# Fitting a minibinder to a single-stranded DNA-binding protein

The target is a single-stranded DNA-binding protein from an unclassified Acinetobacter, possibly just one domain of it.

Target sequence: MIEALVSGKMLAKPTQKEGKNKKPFVLARVTAQSHNEDSVTVSVIAFNEDAQETLLKLDKGDLVSIAGKASPKLWEDLKGEKHSSLDLVANRVLTVFDATATNSQKAEGANV

Starting minibinder, 67 residues: MKKAEDLLLELADYAYEQDDVALMPFVLSGFNRVEEVEENGTEKQIKEHEKMMVGMLKMKLEYVKNN

This is the structural model for those sequences.
């Protein structure tokens, strides 16, 4: 088991999906700095409810730190080019938006 | 790739229900592959990869259901 904390920027807006039984999960991608010339793509899946909620508040380019179970991957694309990446099952998502979430006055007048 | 996605959604339900940390990265890898093939594959590659993925995903579902 590899436990890791990965910090980087959201590569795209997260995607929420639902299983057949309406059980939601979130897919996300993060660009993490490995070396100045190379970045590592981190593919993220979140089943934990708090992690899902936090990820869904983020947009492309937002800073994020994600703690979870990591698996390094080597894969080939359809052109035969090799890529390195990291798969991460999110246990906890940490953002600079904790203050933003606290200051959000979104609780009244809108449907939940 | 719809058939492969549907099977991945079923596996996601099992990963959720069982809190299966090994199944969760399997589901993630599957969705990553679907995206790669749909974005960059030819019509022939999409058909071939869907057929192969459906076969593998059905076998994985059978295993998960019986264990």
């Amino acid at each position: 088991m590899i436990e890791a904390l990965v910090s980087g920027k959201m590569l795209a807006k997260p995607t929420q999906k639902e299983g057949k039984n309406k059980k939601p999960f979130v897919l996300a991608r993060v660009t993490a700095q490995s070396h100045n010339e190379d970045s590592v793509t981190v593919s993220v899946i979140a089943f934990n409810e708090d992690a899902q909620e936090t990820l869904l508040k983020l947009d492309k380019g937002d800073l994020v730190s994600i703690a979870g179970k990591a698996s390094p991957k080597l894969w080939e694309d359809l052109k035969g080019e090799k890529h390195s990446s990291l798969d991460l099952v999110a246990n906890r998502v940490l953002t600079v938006f904790d203050a933003t979430a606290t200051n959000s006055q979104k609780a009244e007048g809108a449907n939940v | 790739m719809k058939k492969a996605e549907d099977l991945l959604l079923e596996l996601a339900d099992y990963a959720y229900e069982q809190d299966d940390v090994a199944l969760m990265p399997f589901v993630l890898s599957g969705f990553n592959r679907v995206e790669e093939v749909e974005e960059n594959g030819t019509e022939k590659q999409i058909k071939e990869h869907e057929k192969m993925m459906v076969g593998m995903l059905k076998m994985k579902l059978e295993y998960v259901k019986n264990n």

The site lies mostly on target strands, where nonpolar F25, I45, W75 and V89 mingle with charged side chains. Loops contribute K20, N21, F47 and L78.

All structures and outcomes here are computed, and no experiment supports them. Each step applies one or more swaps to the incumbent, the best binder so far.

## Step 1: S29T+E36V

On binder helix 2, S29 hydrogen-bonds to target D87, while E36 lies against target W75 and the like-charged D77. This pair is modeled to impair binding severely.

T29 keeps the hydrogen bond, and V36 retains only W75. Both are beta-branched and may strain the helix, but their effects cannot be separated.

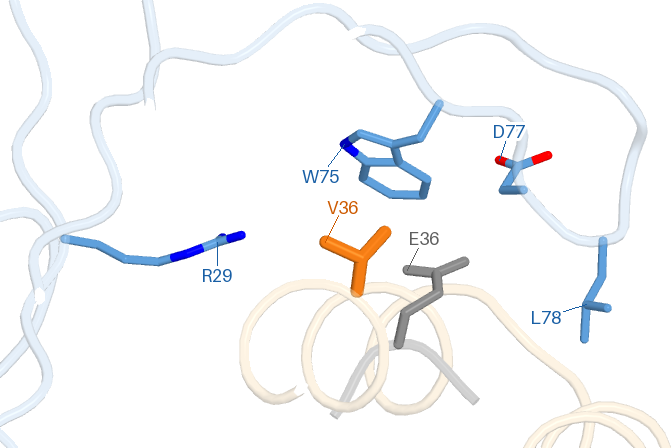
E36V near target W75, D77 and L78, with the old side chain gray, the new one orange and target residues blue. Here and below, any dashes link polar atoms that lie close in one sampled model; the text follows the consensus of the predictions, so the two can differ.

## Step 2: D13S+R33Y

D13, on helix 1, rests against target G19, K20 and N21, hydrogen-bonding to the backbone of the last two. R33 bonds to the backbone of target E76. The variant is predicted to hold about as well as the incumbent, which stays.

S13 keeps both backbone bonds and adds another bond to N21, while Y33 finds no steady partner. A gain may be offsetting a loss.

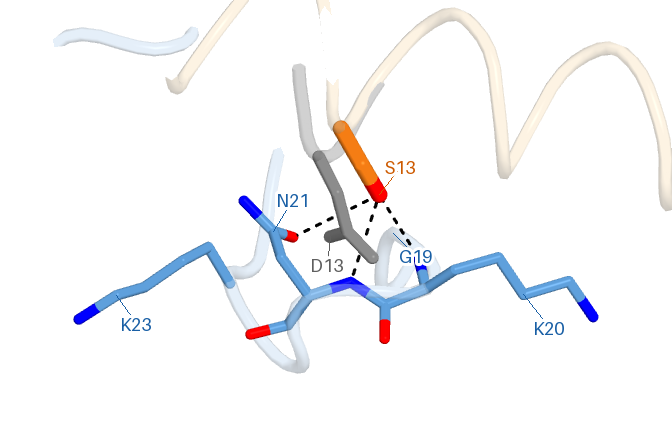
D13S beside target G19, K20 and N21.

## Step 3: A12I

A12, on helix 1, sits against target F25 and F47. Against the incumbent, predicted binding is weaker.

I12 also reaches target I45, but contacts with target R29 and L78 disappear elsewhere. The extra bulk probably shifts the binder on the site.

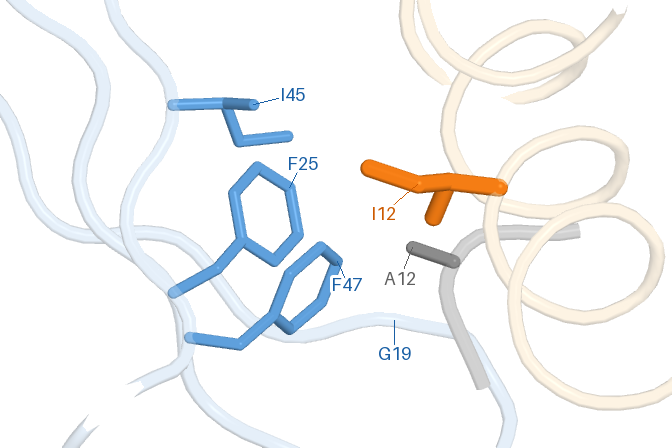
A12I among target F25, I45 and F47.

## Step 4: D13S+H49E

D13 holds the backbone of target K20 and N21, and H49, on helix 3, leans on target L78. In the model, these swaps enhance binding, and the variant becomes the incumbent.

S13 again adds a bond to N21, and binder L9 gains a backbone hydrogen bond with target K20. E49 hardly reaches L78, which binder Q45 now meets. A closer fit to the K20 loop may help, though neither swap is isolated.

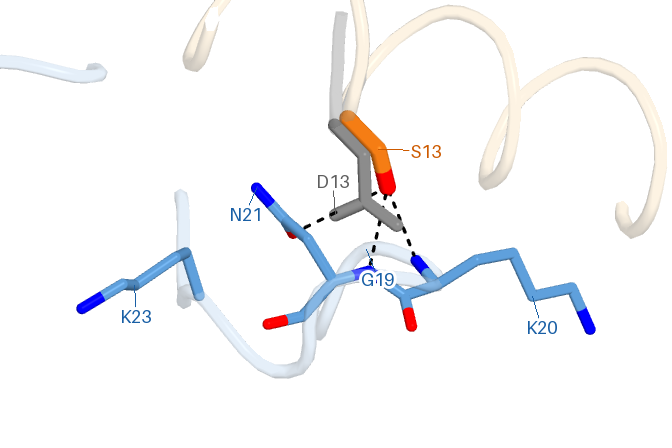
D13S with target G19, K20, N21 and K23.

## Step 5: E17W+Q45E

E17, on helix 1, hydrogen-bonds to target N21, and Q45 touches target L78. The variant is expected to stick less well than the incumbent.

Both new residues only graze those partners. Losing either contact could account for the decline.

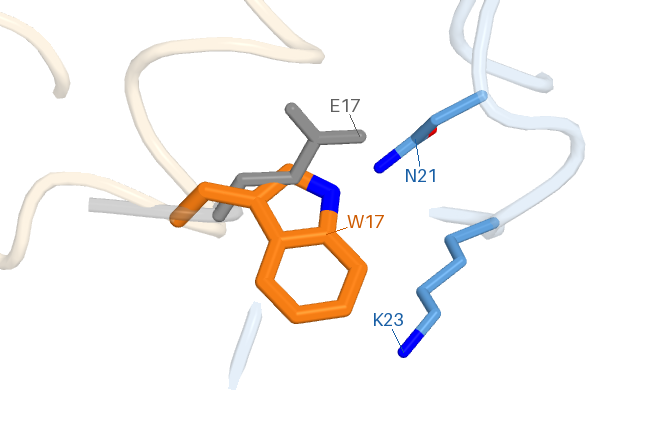
E17W near target N21 and K23.

## Step 6: L9E

L9, on helix 1, nestles against target K17, K20 and F25, with a backbone bond to K20. Compared with the incumbent, computed binding is far weaker.

E9 keeps only K17, and binder D6 and S13 lose their bonds to K20. Nearby lysines might seem to invite an acid, but their nonpolar stems and the F25 ring apparently favor leucine.

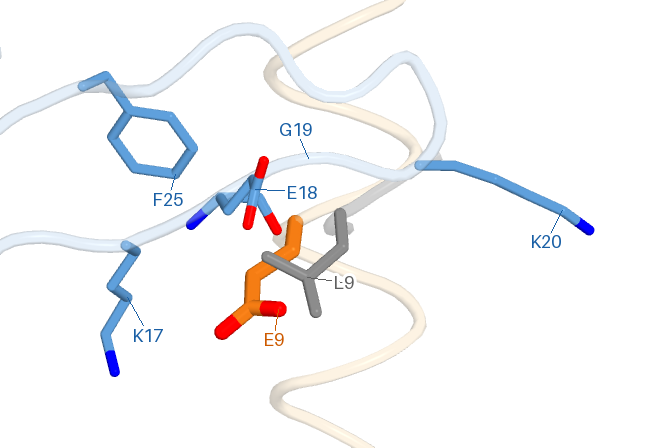
L9E beside target K17, K20 and F25.

## Step 7: S13H

S13 hydrogen-bonds to target K20 and N21. Histidine here is modeled to impair binding greatly.

H13 instead meets target K22, F25 and the K23 backbone, while binder D6 and L9 lose K20. The ring is probably too large for a niche that accepts serine or aspartate.

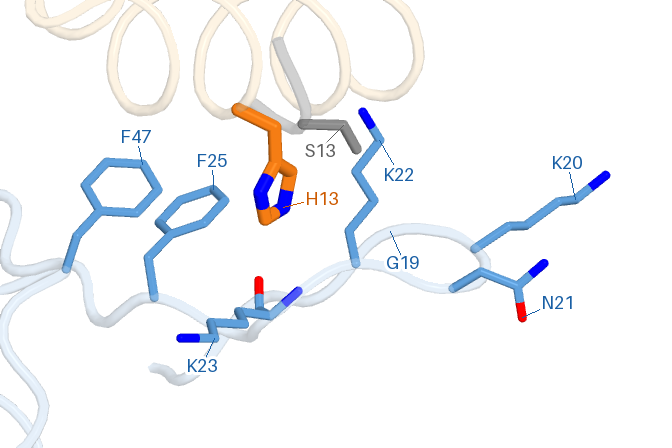
S13H with target K20, N21, K22, K23 and F25.

## Step 8: E17S+V37A

E17 bonds to target N21, while V37, on helix 2, only brushes target L78. This binder is predicted to hold far less well than the incumbent.

S17 makes no steady contact, and A37 remains marginal. Binder L9, N32 and R33 also lose hydrogen bonds. As in step 5, losing the N21 bond accompanies a decline, but a second swap again clouds the cause.

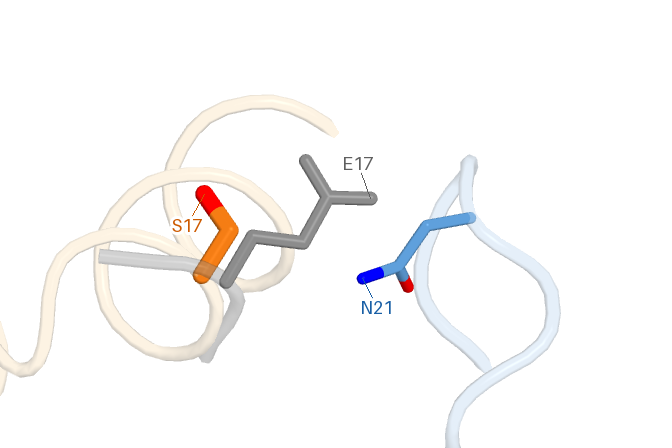
E17S opposite target N21.

## Step 9: R33G

R33 hydrogen-bonds to the backbone of target E76. Relative to the incumbent, predicted binding is weaker.

G33 has no lasting contact. Tyrosine also lost this bond in step 2, without a net decline, so either D13S compensated there or glycine additionally loosens the helix.

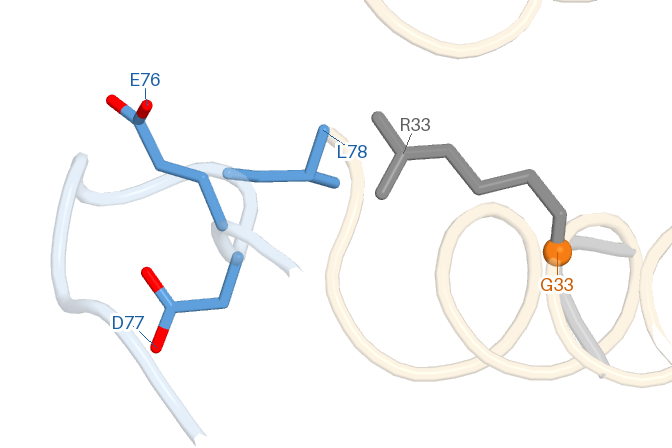
R33G near target E76, D77 and L78.

## Step 10: M24E

M24, on helix 2, lies against target F47 and V89. The modeled swap impairs binding.

E24 keeps both neighbors and gains a salt bridge to target K69. That bridge probably fails to repay the cost of moving a charge from water onto a nonpolar patch.

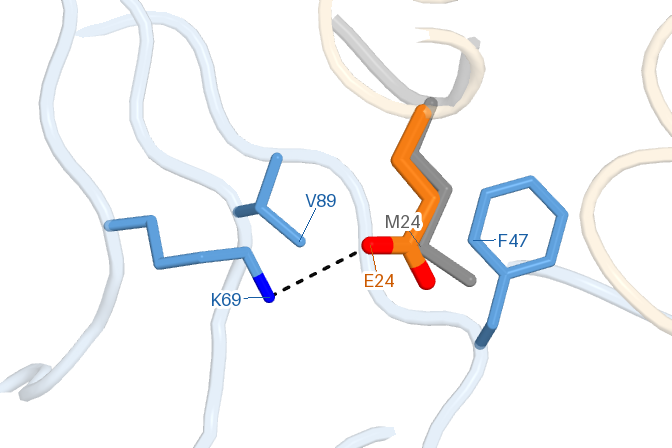
M24E among target F47, K69 and V89.

## Step 11: S13D+S29R

S13 bonds to the target's K20 loop, while S29 now only skims target K73 and D87. The variant is expected to stick about as well as the incumbent, and is not kept.

R29 of the binder lies along K73 and forms a salt bridge with D87. D13 keeps the loop's backbone bonds but gives up the extra bond to N21, and binder L9 loses its bond to K20. The changes may cancel.

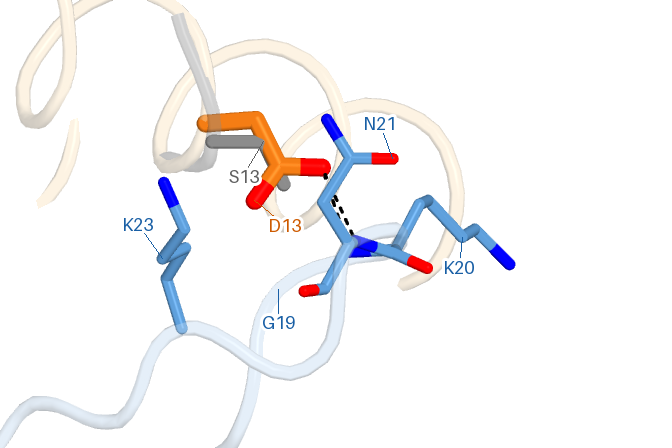
S13D beside target G19, K20 and N21.

## Step 12: A15I+E49Q

A15, on helix 1, scarcely meets target F47, and E49 scarcely meets target L78. Against the incumbent, computed binding is weaker.

Each new residue makes fuller contact, but binder A12 loses F47 and E17 loses its bond to target N21. The larger I15 may displace its neighbors, though it is not tested alone.

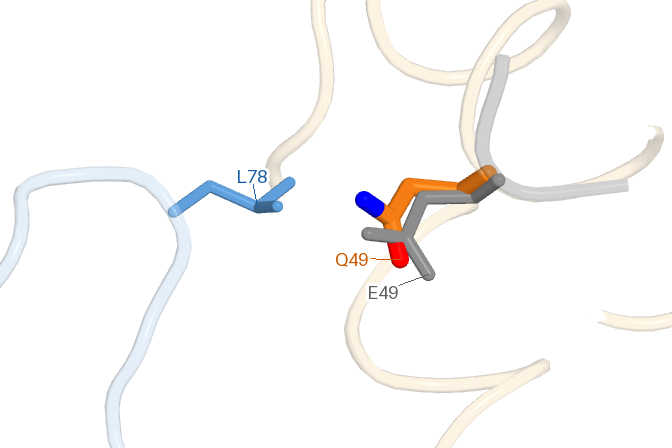
E49Q beside target L78.

## Step 13: L28M+R33I

L28, on helix 2, covers target S43, V44, I45 and D87, and R33 bonds to the target's E76 backbone. Together, the swaps appear in the model to impair binding severely.

The binder cannot be placed reliably, so there are no contacts to explain the result or divide the blame.

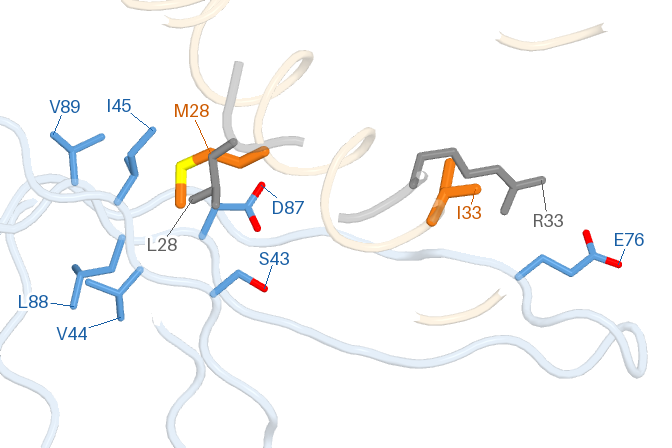
L28M+R33I with target S43, V44, I45, E76 and D87.

## Step 14: Y16D+L28E

Y16, on helix 1, rests against target K23 and F47, while L28 covers target S43 through I45 and D87. Predicted binding roughly matches that of the incumbent, which remains in place.

D16 forms a salt bridge with K23 and still touches F47. E28 hydrogen-bonds to S43 and the backbone of target V44, I45 and L88. These bonds may offset its closeness to the like-charged D87.

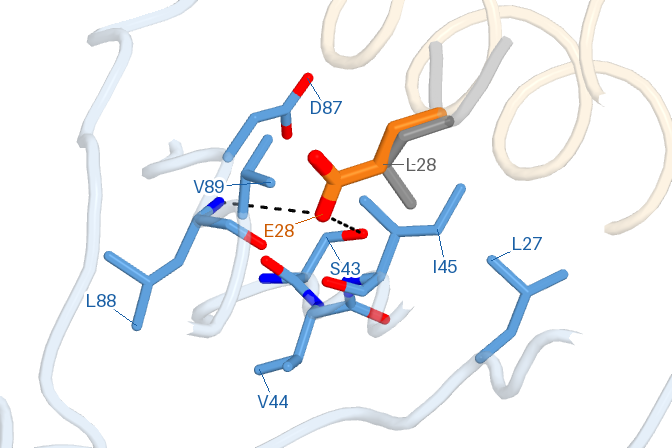
L28E among target S43, V44, I45, D87 and L88.

## Step 15: S29R+E36Y

S29 lightly touches target K73 and D87, and E36 lies against target W75. Compared with the incumbent, predicted binding is stronger, and both swaps are carried forward.

Binder R29 extends along K73 and D87, despite sharing the lysine's charge. Y36 spreads across target W75, D77 and L78 and bonds to the L78 backbone. A broad, neutral ring plausibly suits this aromatic and acidic surface, although the credit belongs to the pair.

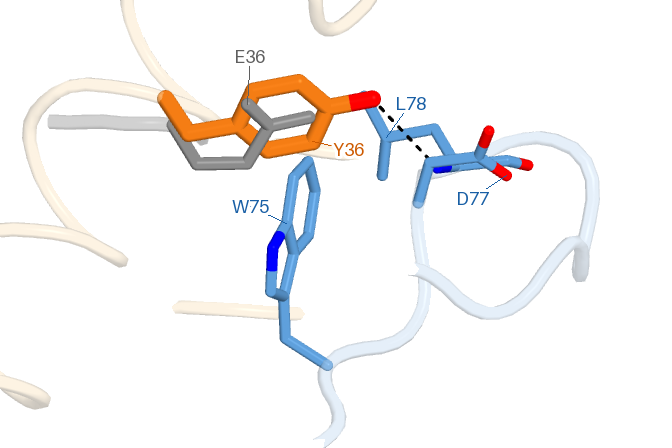
E36Y beside target W75, D77 and L78.

## Step 16: P25L

P25, on helix 2, makes only glancing contact with target S71, D87 and V89. Leucine is modeled to enhance binding, giving a new incumbent.

L25 settles against all three, binder V21 reaches target M1, and binder R29 bonds to S71. Leucine probably fills space that proline left open, and may also steady the helix.

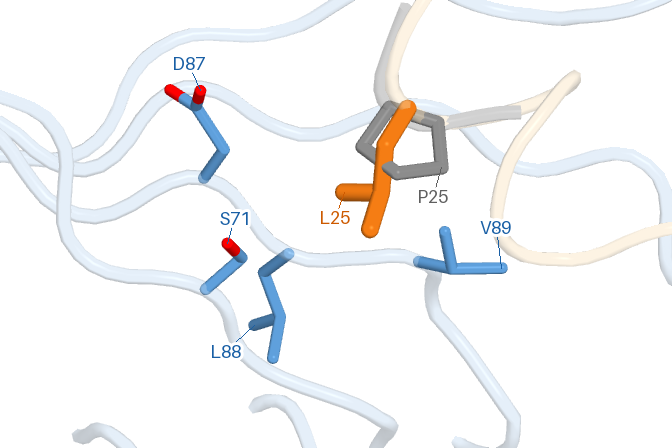
P25L among target S71, D87 and V89.

## Step 17: L28Q

L28 lies over target S43, V44, I45 and D87. The variant is predicted to stick less well than the incumbent.

Q28 hydrogen-bonds to S43 and the backbone of target L88 but leaves V44, and binder V27 loses I45. Polarity alone is an incomplete explanation, since glutamate was tolerated alongside Y16D. Glutamine's less extensive bonding may not repay the lost nonpolar contact.

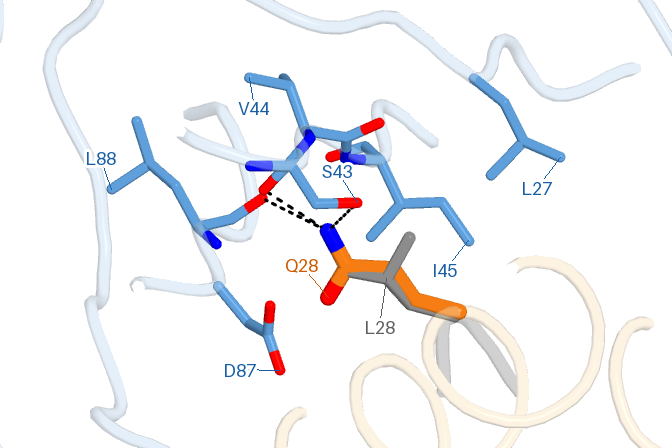
L28Q among target S43, V44, I45, D87 and L88.

## What the target asks of a binder

The best design comes from step 16 and carries D13S+P25L+S29R+E36Y+H49E. Its interface is modeled with confidence, and it is predicted to bind far better than the starting design.

Final sequence: MKKAEDLLLELASYAYEQDDVALMLFVLRGFNRVEYVEENGTEKQIKEEEKMMVGMLKMKLEYVKNN

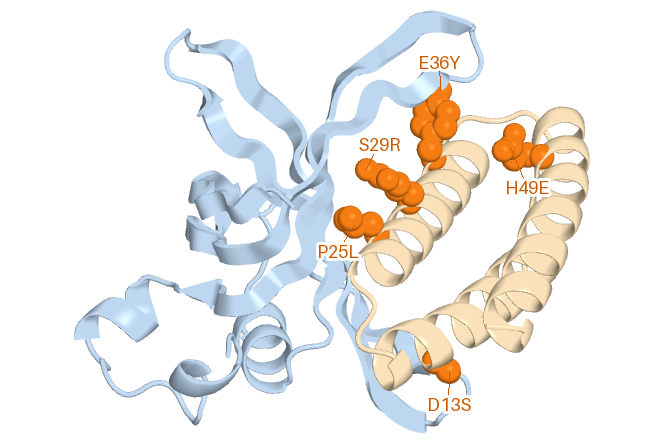
The final complex, with the target pale blue, the binder pale orange and side chains changed from the start as orange spheres.

On binder helix 1, the predictions favor leucine at 9 against target K17, K20 and F25, a small alanine at 12, and a compact hydrogen-bonding residue such as serine at 13 for the K20 loop. Paired swaps tentatively support keeping E17 for target N21.

On helix 2, they favor nonpolar M24 and L25 around target V89, leucine at 28 over target I45, and arginine at 33 for the E76 backbone. Arginine at 29, facing target D87, and tyrosine at 36, facing target W75, are supported as a pair. Binder F31, N32 and E35 also contact the target but are never varied.

The predictions argue against acids at 9 or 24, extra bulk at 12 or 13, glutamine at 28 and glycine at 33. A new salt bridge or hydrogen bond is no assurance of better predicted binding, especially where it replaces a good nonpolar fit.